The target is a nucleotidyltransferase domain-containing protein from Cytophagaceae.

Target sequence: MNKYGLDNDVLAEIAAIFEQYPPVSRVVLFGSRAMGTHRPGSDIDLAIEGDDLGLWDIVNLLDALEELDLLYSFDLLNRQNIAEPALIDHINRVGVPIYNRLPVTAS

Starting nanobody, numbered sequentially along the chain: EVQLVESGGGLVQAGESLRLSCAASGSTLSTSMAGWYRQPPGKQREGVAAITRRGRTLYAESVKGRFAISKANAKNTVYLQMNSLRPEDTAVYYCKVLESGVFYWGQGTQVTVSS

All structures and binding changes here are computed predictions, and none has been checked by measurement.

Problem: The binder's Lys96, in CDR3, packs against the target's Trp56. What happens with leucine in place of Lys96?

Solution: Predicted affinity decreases, so the starting nanobody remains the working design. Leucine still meets Trp56, and the binder's Met33 gains contact with the target's Val59. These contacts do not explain the decline.

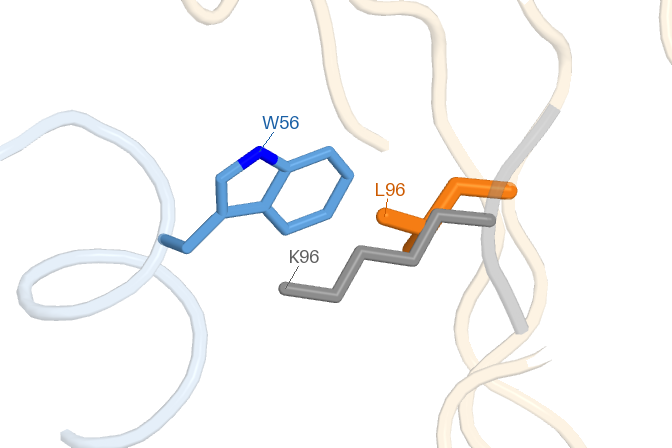
Leucine in place of Lys96 beside Trp56, with the old side chain gray, the new one orange and the target blue. Each close-up shows one of several predicted models, with close polar atoms joined by dashes; some don't hold up in repeat predictions, and the text doesn't count them.

Problem: The binder's Met33 lies against the target's Trp56, Asn60 and Asp63. In CDR2, Thr52 hydrogen-bonds to the target's Glu66, Arg53 forms a salt bridge with its Asp63, and Arg54 with its Glu67 and Asp69. What of leucine in place of Met33, tyrosine of Thr52, asparagine of Arg53 and histidine of Arg54?

Solution: The mutant is computed to be highly unfavorable and is dropped. It has no reliable binding position. Losing two positive charges opposite an acidic patch is a likely cause, though no replacement is isolated.

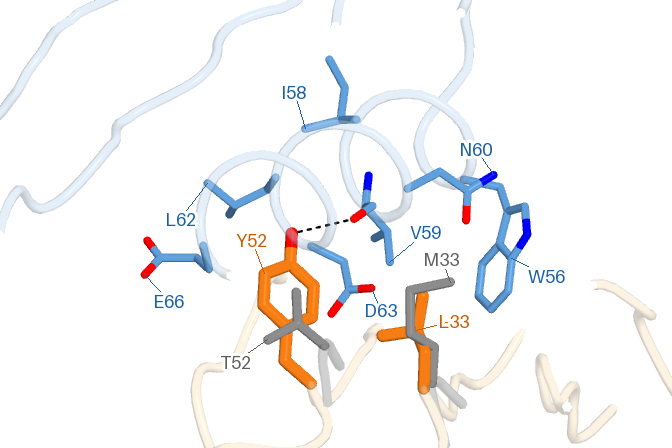
Tyrosine in place of Thr52 and leucine in place of Met33, near the target's Trp56, Asp63 and Glu66.

Problem: How does phenylalanine in place of Lys96, the neighbor of the target's Trp56, fare?

Solution: The modelled interface deteriorates, and lysine stays. The binder's placement becomes uncertain; perhaps a rigid ring fits less easily beside the tryptophan than a flexible chain.

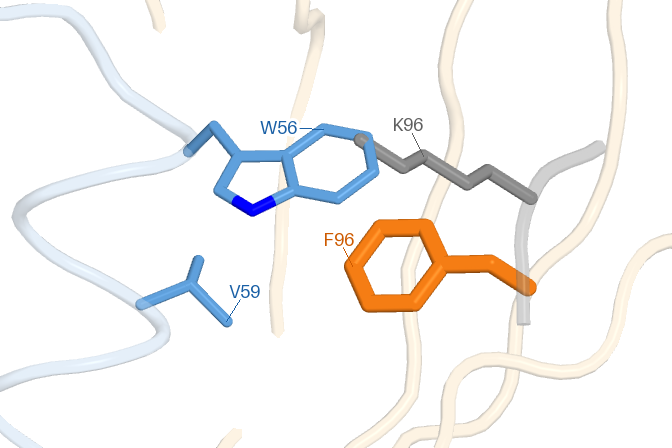
Phenylalanine in place of Lys96, with the target's Trp56 and Val59.

Problem: The binder's Ala50, in CDR2, rests on the target's Trp56 and Val59. What follows from tyrosine in place of Ala50?

Solution: Predicted affinity decreases sharply, and alanine is retained. No convincing complex emerges, probably because a space suited to a methyl group cannot hold a ring.

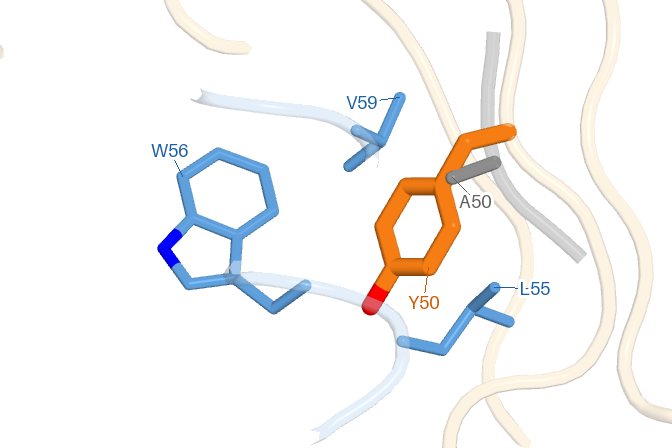
Tyrosine in place of Ala50, with the target's Leu55, Trp56 and Val59.

Problem: The binder's Ala50 and Phe103 both touch the target's Trp56, while Arg53 and Arg54 pair with its acidic residues. What about valine in place of Ala50, serine of Arg53, lysine of Arg54 and isoleucine of Phe103?

Solution: The modelled interface deteriorates severely, and the mutant is set aside. Its docking is unresolved. Crowding at 50 or lost arginine bonds could be responsible, since lysine keeps the charge but offers fewer hydrogen bonds.

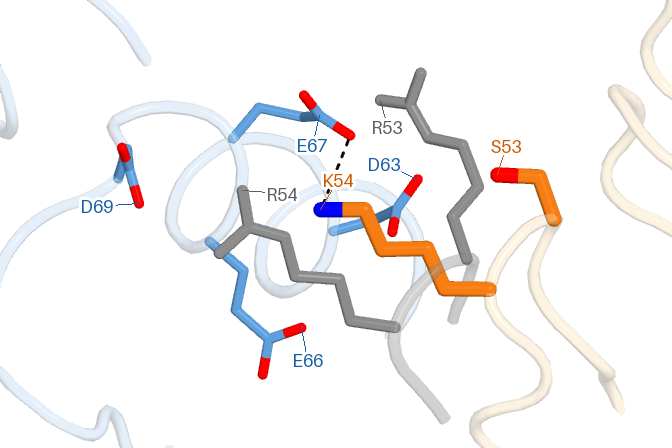
Lysine in place of Arg54 and serine in place of Arg53, facing the target's Asp63, Glu66, Glu67 and Asp69.

Problem: The binder's Tyr59, in CDR2, only grazes the target's Leu55. What does leucine in place of Tyr59 do?

Solution: Predicted affinity is essentially unchanged, and tyrosine stays. Leucine makes equally faint contact, suggesting a peripheral position.

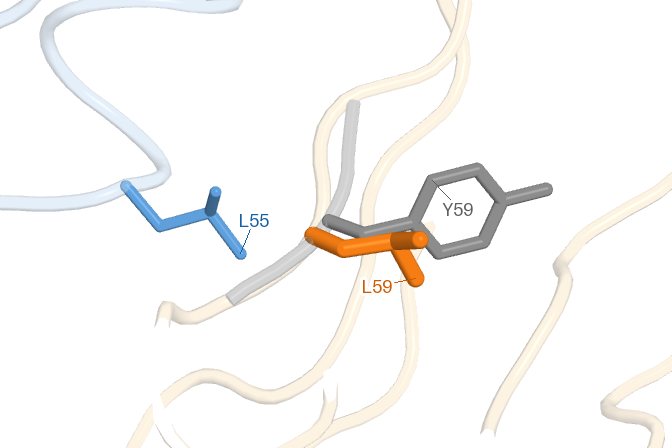
Leucine in place of Tyr59, near the target's Leu55.

Problem: The binder's Leu29 and Thr31, in CDR1, make no lasting target contact. In CDR3, Lys96 meets the target's Trp56, and Leu98 brushes its Trp56 and Asn60. What comes of isoleucine in place of Leu29, aspartate of Thr31, leucine of Lys96 and asparagine of Leu98?

Solution: The combination is computed to be favorable and becomes the working design. Asn98 and Leu96 pack on Trp56, the binder's Thr52 adds packing against the target's Glu66, and positions 29 and 31 remain out of contact. Leu96 alone was unfavorable, so the other replacements probably contribute, but their shares are unknown.

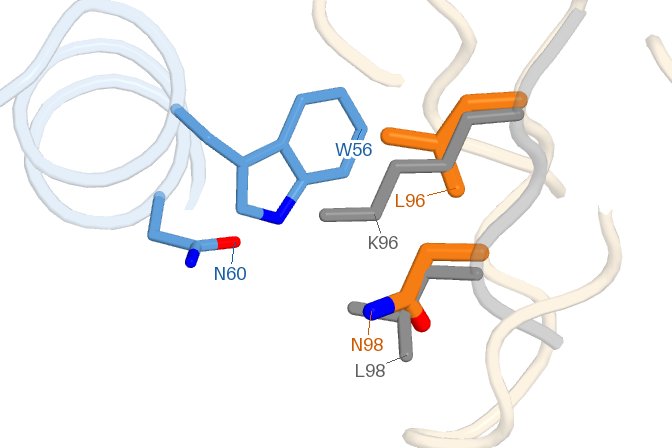
Asparagine in place of Leu98 and leucine in place of Lys96, with the target's Trp56 and Asn60.

Problem: The binder's Ala34, in CDR1, has minimal contact with the target's Trp56. How does serine in place of Ala34 compare?

Solution: Predicted affinity decreases, so alanine remains. Serine hardly reaches Trp56 either, but the binder's Ala50, Thr52 and Asn98 lose packing against the target's Leu55, Glu66 and Trp56, respectively. The added hydroxyl may shift the surrounding structure.

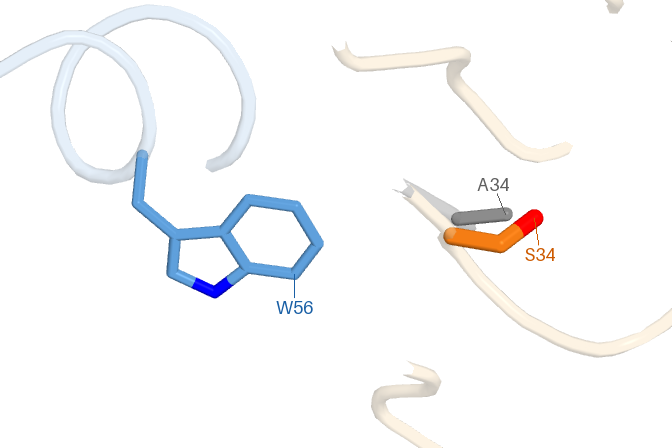
Serine in place of Ala34, near the target's Trp56.

Problem: From CDR1, Met33 reaches the target's helical Trp56, Asn60 and Asp63. What is the effect of isoleucine in place of Met33?

Solution: The modelled interface improves, and Ile33 joins the working design. It keeps those contacts and adds the target's Val59, while the binder's Asn98 gains a hydrogen bond to Asn60. The branched, less flexible side chain plausibly fits the helix more snugly.

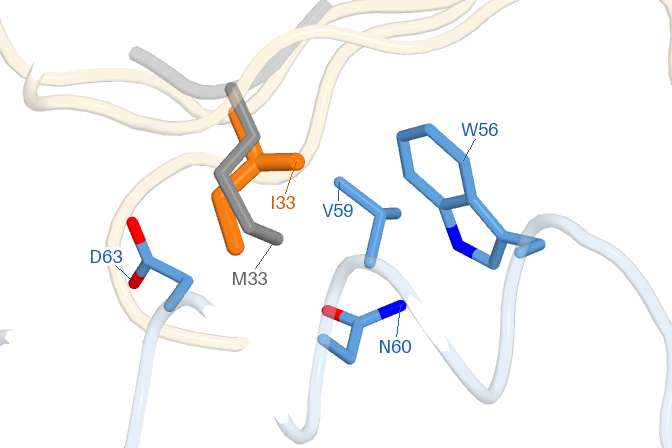
Isoleucine in place of Met33, with the target's Trp56, Val59, Asn60 and Asp63.

Problem: The binder's Ile33 and Leu96 pack on the target's Trp56, while Thr52 and Asn98 hydrogen-bond to its Glu66 and Asn60. What happens with histidine in place of Ile33, tryptophan of Thr52, tyrosine of Leu96 and methionine of Asn98?

Solution: This mutant is computed to be strongly unfavorable and is discarded. Its position on the target is doubtful. Three new rings may together overcrowd the interface.

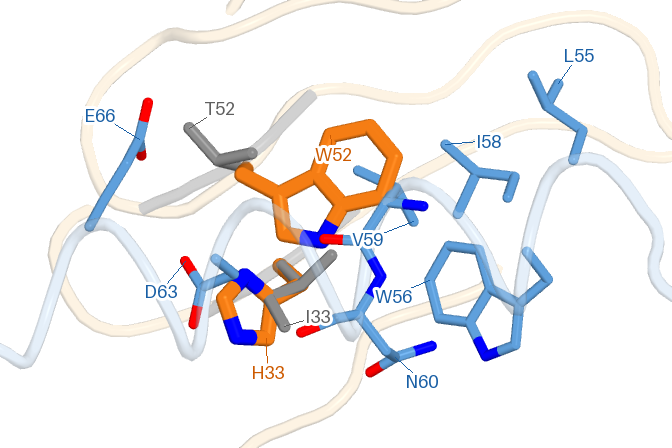
Tryptophan in place of Thr52 and histidine in place of Ile33, overlaid on the earlier pose near the target's Trp56, Asp63 and Glu66.

Problem: The binder's Leu96 lies against the target's Trp56. What does restoring lysine in place of Leu96 do?

Solution: The modelled interface holds about level, and leucine stays. Lysine also packs on Trp56, presumably through its hydrocarbon stem, so leucine seems inessential to the earlier gain.

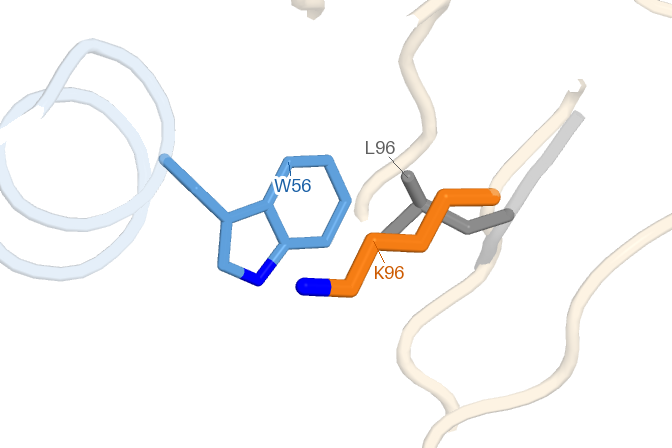
Lysine in place of Leu96, beside the target's Trp56.

Problem: The binder's Ile33 spans the target's Trp56, Val59, Asn60 and Asp63; Arg54 binds its Glu66, Glu67 and Asp69; Leu58 covers its Ile58, Val59 and Leu62; and Asn98 bonds to its Asn60. What of valine in place of Ile33, asparagine of Arg54, aspartate of Leu58 and serine of Asn98?

Solution: Predicted affinity decreases greatly, and the working design stands. Val33 keeps only Trp56 and Asp63, Asn54 scarcely reaches Glu66, Asp58 meets the target's Leu55 instead, and Ser98 simply packs on Trp56. The binder's Thr52 also loses Glu66. Lost salt bridges and hydrophobic packing probably both contribute.

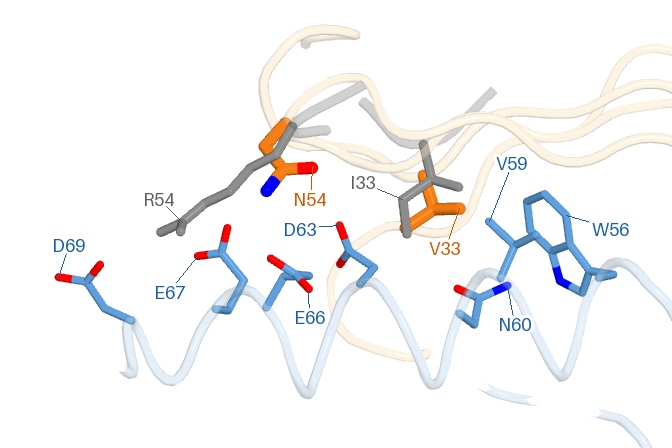
Valine in place of Ile33 and asparagine in place of Arg54, with target residues including Trp56, Asp63, Glu66 and Glu67.

Problem: The binder's Ile33 and Phe103 press on the target's Trp56, which Gly35 in CDR1 just skims. Its Arg56, in CDR2, forms a salt bridge with the target's Glu66 and bonds to the backbone of its Phe74. How do asparagine in place of Ile33, leucine of Gly35, asparagine of Arg56 and tryptophan of Phe103 fare?

Solution: The modelled interface deteriorates badly, and none is kept. There is no trustworthy arrangement to inspect, but added bulk around Trp56 and the missing arginine are plausible causes.

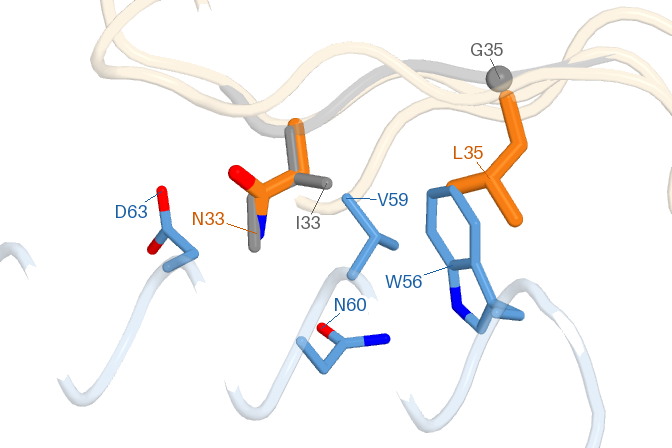
Asparagine in place of Ile33 and leucine in place of Gly35, overlaid on the earlier pose with the target's Trp56, Val59, Asn60 and Asp63.

Problem: The binder's Gly35 and Ile51 lightly touch the target's Trp56 and Val59, respectively; Arg54 pairs with its Glu67 and Asp69, and Asn98 with its Asn60. What about lysine in place of Gly35, leucine of Ile51, isoleucine of Arg54 and tyrosine of Asn98?

Solution: Computed to be very unfavorable, the mutant is left behind. It cannot be placed with confidence. Isoleucine cannot form salt bridges, and lysine may lack room at 35, though the effects are inseparable.

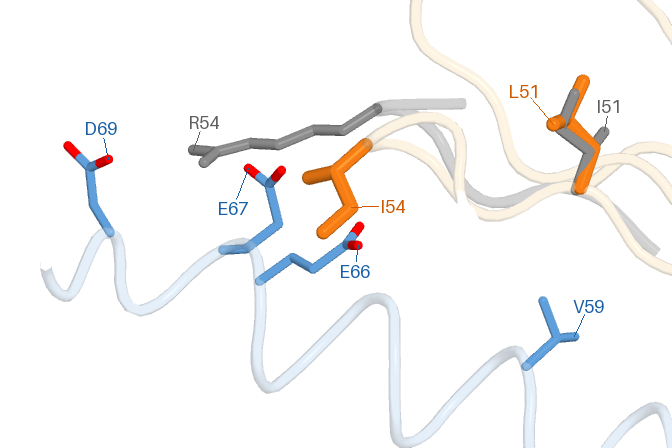
Isoleucine in place of Arg54 and leucine in place of Ile51, overlaid on the earlier pose with the target's Val59, Glu66, Glu67 and Asp69.

Problem: What results from alanine in place of Tyr59, at the fringe of the target's Leu55?

Solution: Predicted affinity hardly moves, and tyrosine remains. Contact with Leu55 stays marginal. The binder's Asn98 loses its hydrogen bond to the target's Asn60, apparently at little cost.

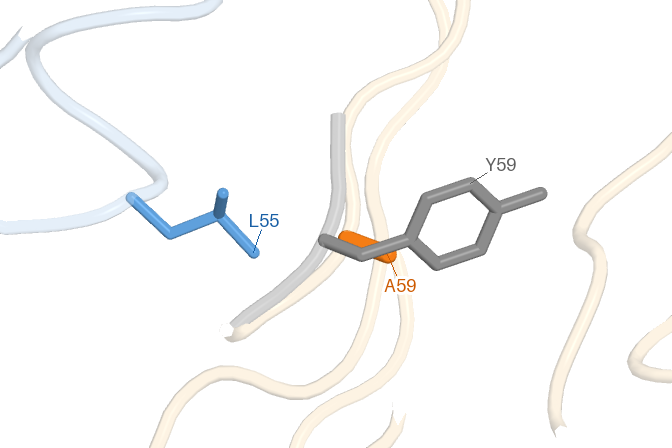
Alanine in place of Tyr59, near the target's Leu55.

Problem: The binder's Phe103, in CDR3, packs against the target's Trp56. What does aspartate in place of Phe103 bring?

Solution: Predicted affinity increases, and the working design takes on Asp103. Aspartate keeps the packing and adds a hydrogen bond to Trp56, probably through the ring NH, which phenylalanine cannot accept in the same way. The framework's Tyr37 gains a bond to the Trp56 backbone. Together these seem to outweigh the lost bond from the binder's Asn98 to the target's Asn60.

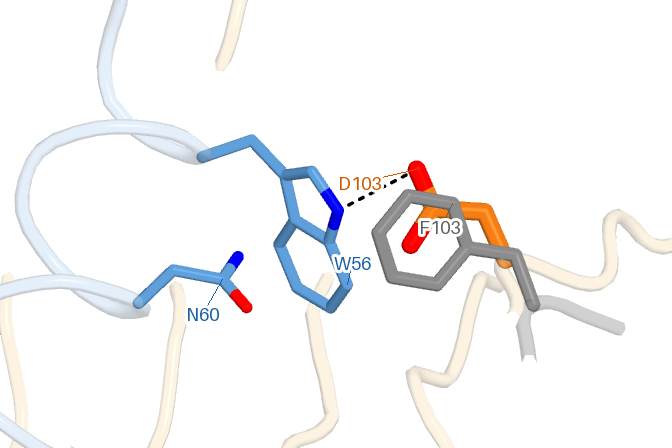
Aspartate in place of Phe103, with the target's Trp56 and Asn60.

Problem: The binder's Tyr59 makes only glancing contact with the target's Leu55. What happens with aspartate in place of Tyr59?

Solution: The replacement is computed to be roughly neutral and is not adopted. Aspartate is just as peripheral, consistent with this position tolerating different sizes and charges.

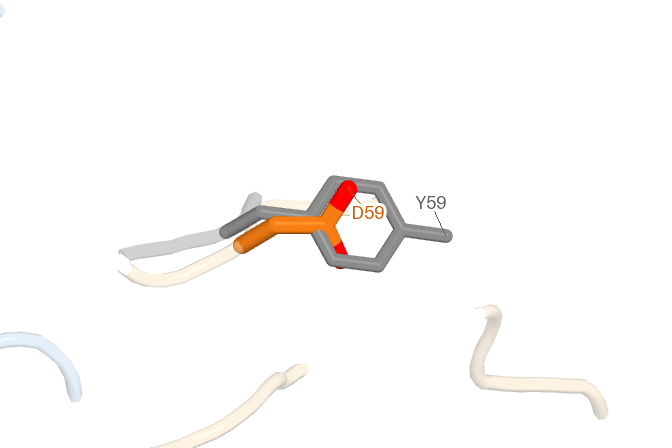
Aspartate in place of Tyr59, with no target residue close enough to be drawn.

The best design overall carries Ile29, Asp31, Ile33, Leu96, Asn98 and Asp103. Its interface is confidently modelled, and its predicted affinity is far above that of the start.

Final sequence: EVQLVESGGGLVQAGESLRLSCAASGSTISDSIAGWYRQPPGKQREGVAAITRRGRTLYAESVKGRFAISKANAKNTVYLQMNSLRPEDTAVYYCLVNESGVDYWGQGTQVTVSS

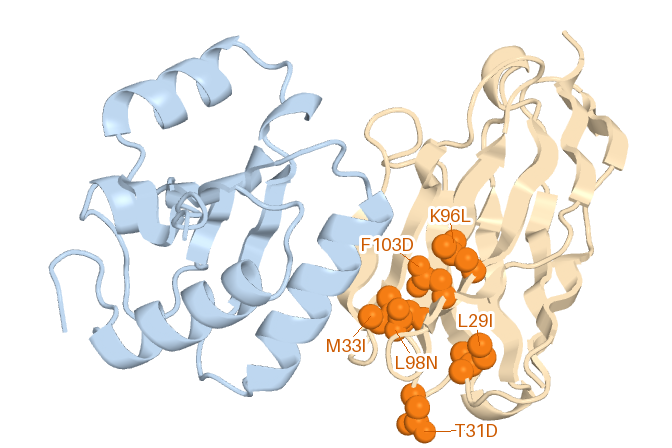
The final complex, with the target pale blue, the binder pale orange and side chains differing from the start as orange spheres.

The predictions favor a binder that surrounds the target's Trp56 with well-fitting packing and hydrogen-bond partners: isoleucine at binder position 33, a small alanine at 50, leucine or lysine at 96, tyrosine at 37 and aspartate at 103. The binder's Leu58 covers the neighboring hydrophobic patch. Opposite the target's Asp63, Glu66, Glu67 and Asp69, the modelled interface relies on the binder's Thr52 and arginines at 53, 54 and 56, although these were only replaced in combinations. Binder position 59 appears permissive. The predictions argue against aromatic rings at 50 or 96, serine at 34, and combinations that crowd Trp56 or remove the arginines.